# Designing a minibinder against a DUF3717 domain-containing protein

The target is a DUF3717 domain-containing protein from Burkholderiaceae.

Target sequence: MNDELIERVAAHIARYLERNPAAADTVEGVHAFWIGAQCAQESLDVTQAALEYLLEQGAIMNVPVGNRMLWRAIRQSDRAGP

Starting binder: MTDEELRQADVEFEQLAKEEDKEKAEKFIKKHVKEHPNNKGVFLSMLKEFLAELKKRKAAKKKQ

A model of the two together, with the target as the first chain:
């Protein structure tokens, strides 16, 4: 029930990052601009949970920039090369 | 934008915000939103916080 909603929003986030691999934004920016109007009708807490779900799976990361925490895809520069 | 580019933009905006020049702040944010739609929420958050602080300071001065 909550897990299904969280996973649906997480799928929208993942799809956005596949199309926009350089994207990085706050949870408010993800909520407003990455997940589409239908998913944005859900609370900001759902978006936060979806980001945390993706983080736990190792699919994305968060990075502090100034006073803000930004969410983004993991980049090749974040990992050791082969 | 890279993490470092975003950190630099944040520093630049904070320095600009100290001048309390609304036109410069809006121009800076509009430029960055246009050029970097993948970071739009970051820049809109910067502008929102700046405008809220200016409004708060102007209201406090009028009540003196």
């Amino acid at each position: 029930m909550n897990d299904e909603l969280i996973e649906r929003v997480a799928a929208h986030i993942a799809r956005y990052l596949e199309r926009n691999p350089a994207a990085a934004d706050t949870v408010e920016g993800v909520h407003a601009f990455w997940i589409g109007a239908q998913c944005a009708q859900e609370s900001l807490d759902v978006t936060q949970a979806a980001l945390e779900y993706l983080l736990e799976q190792g699919a994305i990361m968060n990075v502090p920039v100034g006073n803000r925490m930004l969410w983004r895809a993991i980049r090749q520069s974040d990992r050791a090369g082969p | 934008m890279t993490d470092e580019e975003l950190r630099q933009a944040d520093v630049e905006f904070e320095q600009l915000a100290k001048e309390e020049d609304k036109e410069k702040a809006e121009k800076f944010i509009k430029k960055h939103v246009k050029e970097h739609p993948n970071n739009k929420g970051v820049f809109l958050s910067m502008l929102k916080e700046f405008l809220a602080e200016l409004k708060k300071r102007k209201a406090a001065k009028k009540k003196q």

Every structure and outcome here is a computer prediction, and none has been confirmed by experiment.

## Helix 3 and the contacts around target Phe33 and Arg68

The first candidate is K40N, in binder helix 3, where Lys40 rests against target Phe33. Predicted binding is diminished, so the starting design remains the template, meaning the best design so far. Asn40 still touches Phe33, but its short polar side chain probably covers the ring less well than lysine's long hydrocarbon stem.

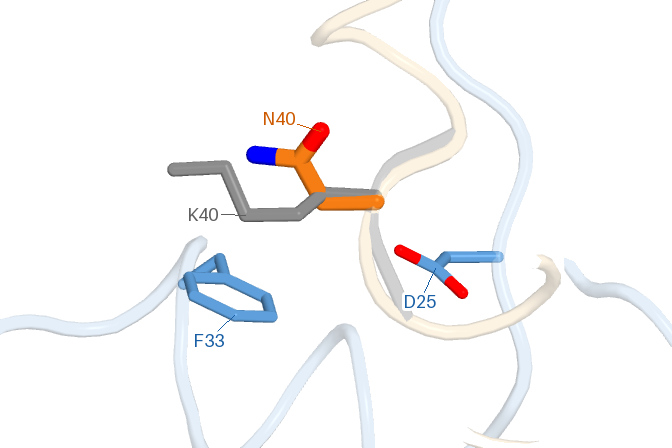
K40N beside target Asp25 and Phe33, with the old side chain in gray, the new one in orange and target residues in blue. Dashes in these pictures mark polar contacts in a single prediction; a bond that most other predictions lack is treated as absent in the text.

D10E with S45N changes two partners of target Arg68: Asp10 in helix 1 forms a salt bridge with it, while Ser45 in helix 3 lies against it and makes a hydrogen bond. For this variant, the computed affinity declines. Glu10 keeps the salt bridge, but Asn45 only grazes the target. The lost serine hydrogen bond is a plausible cause, although the two mutations are not tested separately.

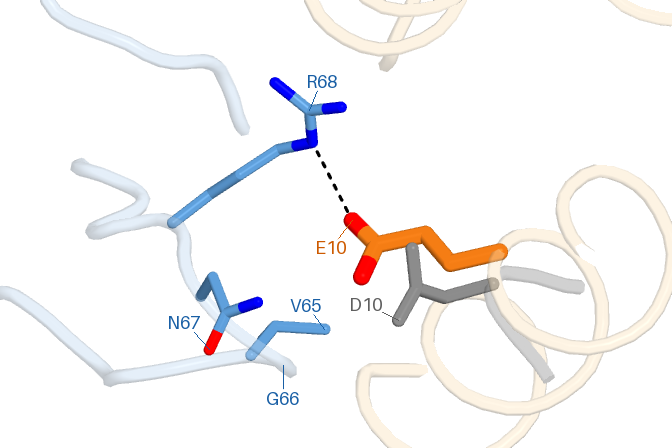
D10E with target Val65, Gly66, Asn67 and Arg68.

K40R with K55A replaces the lysine on target Phe33 and another helix 3 lysine that has no consistent target contact. The likely effect is that binding gets neither stronger nor weaker, and the template stays. Arg40 still meets Phe33 and adds a backbone hydrogen bond to target Asp25, while Ala55 remains uninvolved. Taken with K40N, this suggests that position 40 suits a long, positively charged side chain.

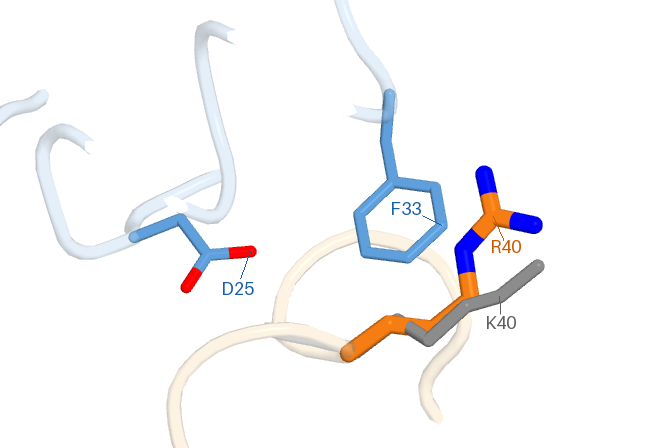
K40R next to target Asp25 and Phe33.

Next come N38D and V42I. Binder loop residue Asn38 hydrogen-bonds to target Tyr16, touches Ala23 and pairs backbones with Ala24, while binder Val42 sits against target Asp25 and Leu70. Modelled binding is diminished. Asp38 loses the Tyr16 bond, and Ile42 keeps its backbone bond to Asp25 but now presses on target Thr26, Arg68 and Leu70. Either the missing bond or the extra bulk could be responsible.

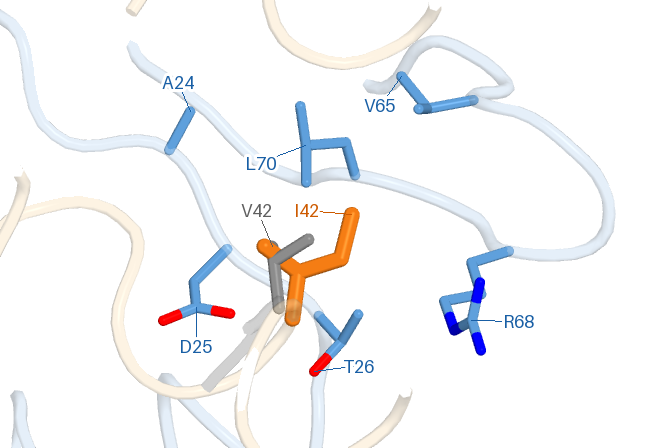
V42I among target Asp25, Thr26, Arg68 and Leu70.

D10E with V42E alters the salt bridge partner of target Arg68 and the valine beside target Asp25 and Leu70. For this variant, predicted affinity declines sharply. No reliable bound arrangement emerges, so the new contacts are unknown. A carboxylate at position 42 might be repelled by Asp25 and would suit Leu70 poorly, but D10E may contribute too.

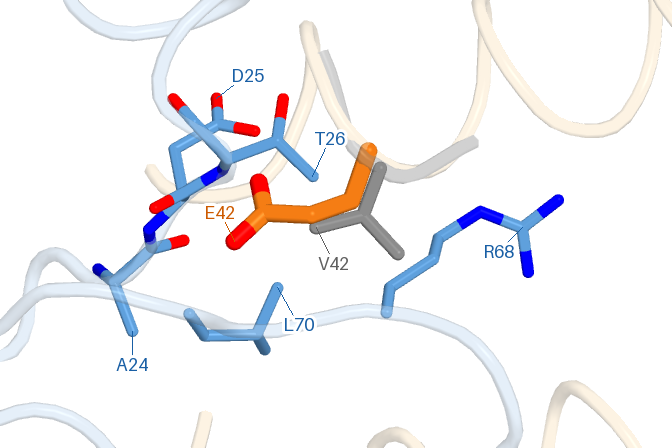
V42E laid onto the earlier design's pose, near target Asp25, Thr26, Arg68 and Leu70.

## Helix 1 along target Val65

R7I is paired with E49D. Arg7 in helix 1 lies against target Val65 and hydrogen-bonds to the backbone of Pro64, while Glu49 in helix 3 forms a salt bridge with target Arg68. The likely effect is that binding gets stronger, and both mutations enter the template. Ile7 keeps only the Val65 contact, Asp49 keeps the salt bridge, and binder Asn38 loses its backbone bond to target Ala24. Isoleucine may better match the nonpolar valine, or the shorter acid may hold Arg68 more firmly.

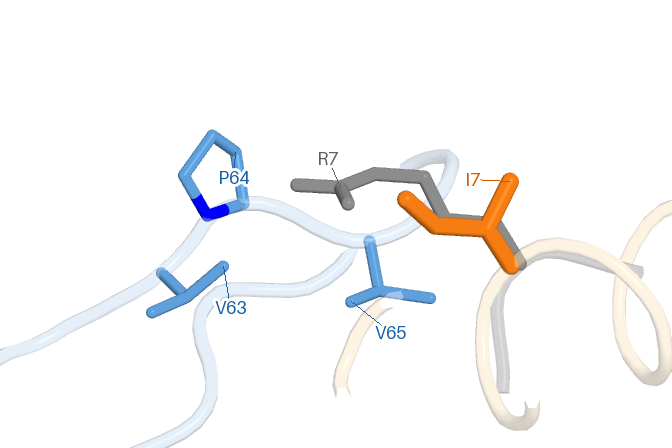
R7I against target Val63, Pro64 and Val65.

L6Y with M46R replaces Leu6, which contacts target Val65, and Met46 in helix 3, which leans on target Arg68. Predicted binding is greatly diminished, and the binder can no longer be placed with confidence. Tyrosine may be too large here, or the new arginine may repel Arg68, but there are no contacts to settle the question.

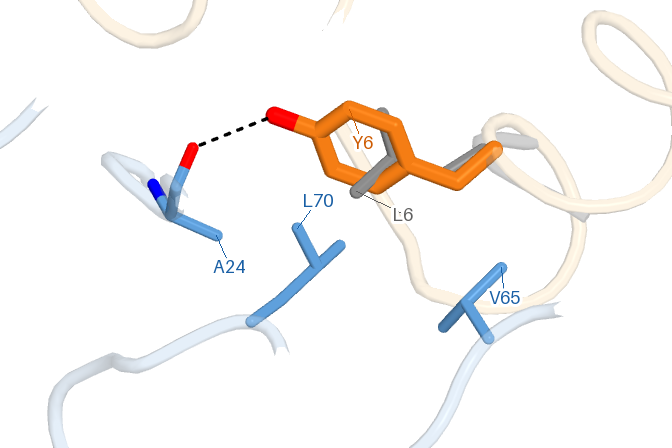
L6Y with target Ala24, Val65 and Leu70.

## The loop before helix 3 and the N-terminal end

N38G removes a binder side chain that, in the current template, hydrogen-bonds to target Tyr16 and touches Tyr16, Asn20 and Ala23. For this variant, computed affinity improves, and Gly38 is carried forward. Its backbone hydrogen-bonds to target Trp34 and to the backbone of Ala24, while binder Met1 gains a backbone bond with target Ala22. Glycine's small size and flexibility probably let the loop settle closer to the target.

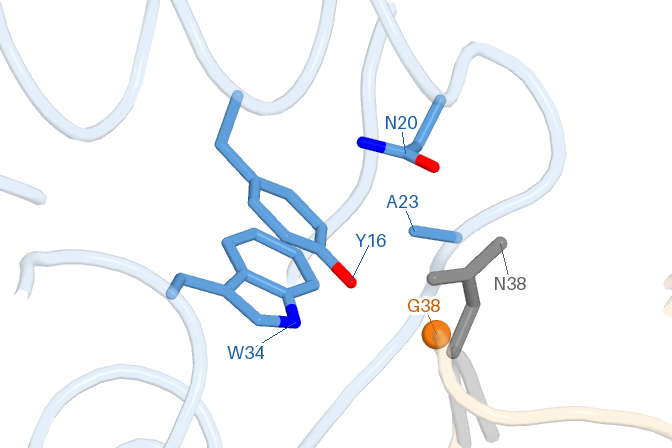
N38G near target Tyr16, Asn20, Ala23 and Trp34.

M1I with G38R changes the residues making those bonds to target Ala22, Ala24 and Trp34. The likely effect is that binding gets much weaker. All those bonds disappear: Ile1 hardly reaches the target, and Arg38 lies against target Asn20 and Ala23. A bulky residue may hold the loop away, though the change at position 1 could matter as much.

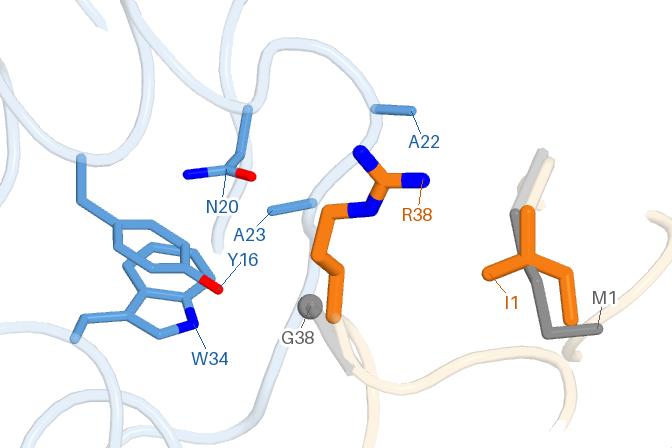
G38R and M1I with target Tyr16, Asn20, Ala22, Ala23 and Trp34.

D3V replaces the helix 1 aspartate that forms salt bridges with target Arg72 and Arg75. Modelled binding is diminished. Val3 touches target Val63 instead, and binder Met46 loses contact with target Arg68. A small hydrophobic contact apparently cannot make up for an acid paired with both arginines.

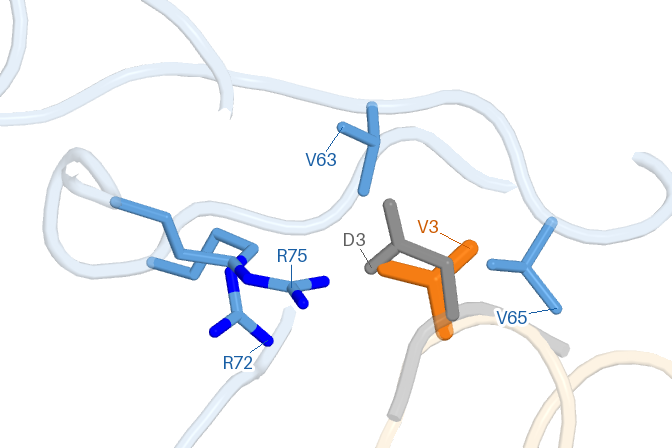
D3V among target Val63, Val65, Arg72 and Arg75.

M1Y changes only the binder's first residue, whose backbone pairs with that of target Ala22. For this variant, predicted affinity declines steeply. Tyr1 makes a backbone hydrogen bond to target Arg75 instead, which suggests that the ring redirects the terminus. That exchange alone does not readily explain so large a drop.

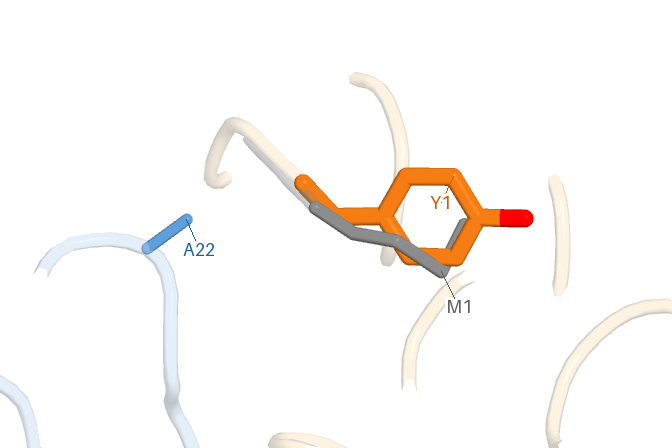
M1Y beside target Ala22.

A9L with G38D changes a helix 1 alanine with no lasting target contact and the glycine bonded to target Ala24 and Trp34. The likely effect is that binding gets weaker. Leu9 stays out of the interface, and binder Leu6 loses target Val65. Asp38 touches target Ala23 and keeps the Ala24 bond but loses Trp34. This fits a preference for glycine at position 38, without ruling out an effect of A9L.

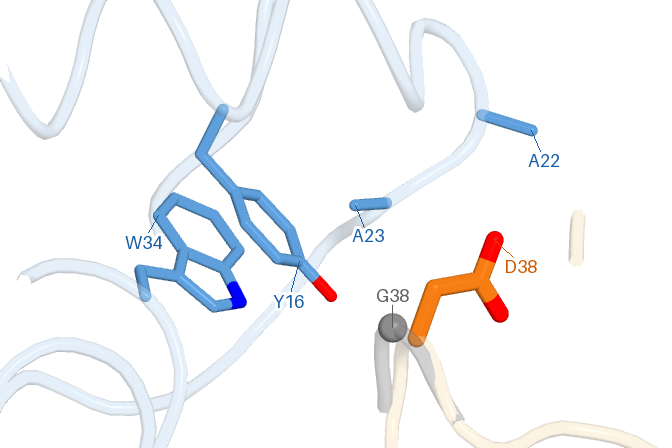
G38D with target Tyr16, Ala22, Ala23 and Trp34.

N39H alters the next loop residue, which hydrogen-bonds to the backbone of target Ala24. Computed binding is diminished. His39 keeps that bond and rests on target Ala23 and Ala24, but the bonds from binder Met1 to target Ala22 and from binder Gly38 to target Trp34 are lost. Binder Ser45 also sits less closely against target Arg68. Making room for the ring seems to disturb other contacts.

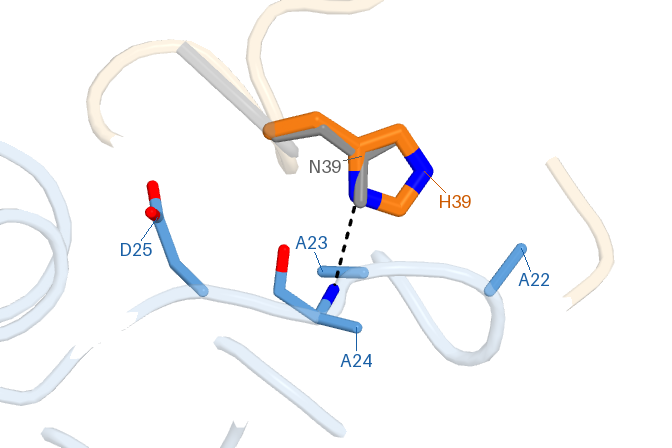
N39H along target Ala22, Ala23, Ala24 and Asp25.

T2S trims a threonine near the binder's N-terminus that only brushes target Arg75. For this variant, predicted affinity holds steady, and the template keeps Thr2. Ser2 is just as peripheral, so the methyl group probably contributes little.

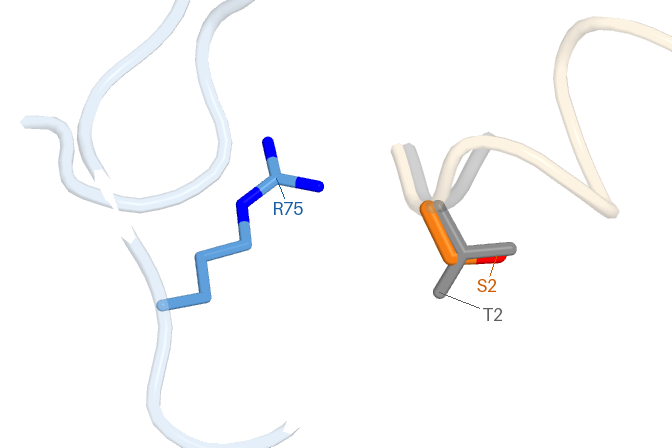
T2S near target Arg75.

I7F with N39D changes the isoleucine on target Val65 and the asparagine bonded to target Ala24. The likely effect is that binding gets neither stronger nor weaker, so neither is adopted. Phe7 reaches both target Val63 and Val65, and Asp39 keeps its hydrogen bond. Binder Leu6 gains target Leu70, while binder Gly38 loses its Ala24 bond. Both mutations may be tolerated, or a gain may offset a loss.

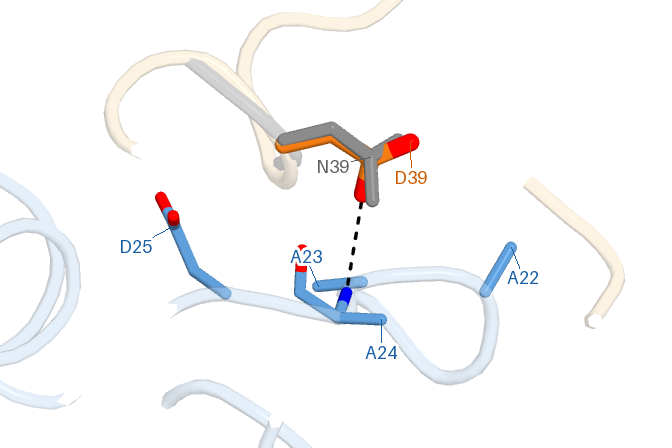
N39D along target Ala22, Ala23, Ala24 and Asp25.

T2I with L6S replaces the threonine skimming target Arg75 and the leucine on target Val65. Predicted binding is greatly diminished. Ile2 picks up target Val63, but Ser6 scarcely reaches Val65 or Leu70, and binder Met1 and Gly38 lose their backbone bonds to target Ala22 and Ala24. Losing leucine's hydrophobic contact is a reasonable explanation, although Ile2 could also pull the terminus out of place.

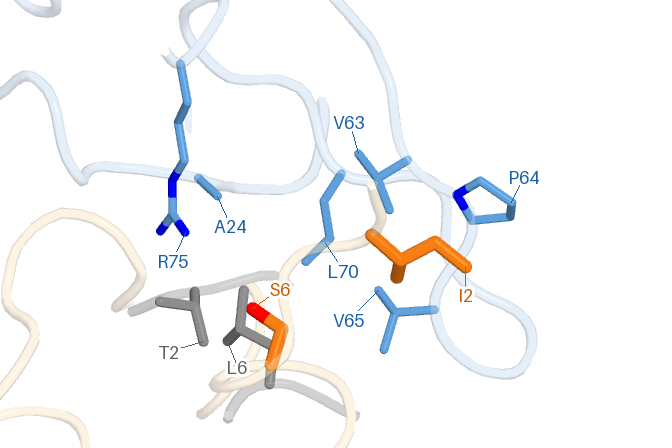
L6S and T2I with target Ala24, Val63, Val65, Leu70 and Arg75.

## The whole interface

The best design carries R7I, N38G and E49D, and it is predicted to bind far better than the starting binder.

Final binder: MTDEELIQADVEFEQLAKEEDKEKAEKFIKKHVKEHPGNKGVFLSMLKDFLAELKKRKAAKKKQ

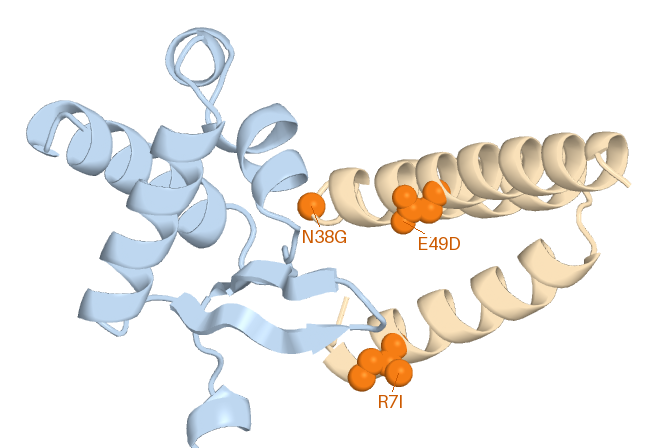
The final complex, with the target in pale blue, the binder in pale orange and side chains that differ from the start as orange spheres.

The predictions favor acidic residues facing the target's arginines: binder Asp3 for Arg72 and Arg75, and binder Asp10 and Asp49 for Arg68, supported by Ser45 and Met46. They also favor nonpolar contacts, with binder Leu6 and Ile7 on target Val65, Val42 on target Leu70, and Leu44 plus a long lysine or arginine at position 40 on target Phe33.

Along target Ala22 to Asp25, they favor close backbone hydrogen bonding from binder Met1, Gly38, Gly41 and Val42, with a compact polar residue such as asparagine at position 39.

Single mutations argue against tyrosine at binder position 1, valine at 3, histidine at 39 and asparagine at 40. With less certainty, paired mutations argue against serine or tyrosine at 6, charged residues at 38 or 42, asparagine at 45 and arginine at 46.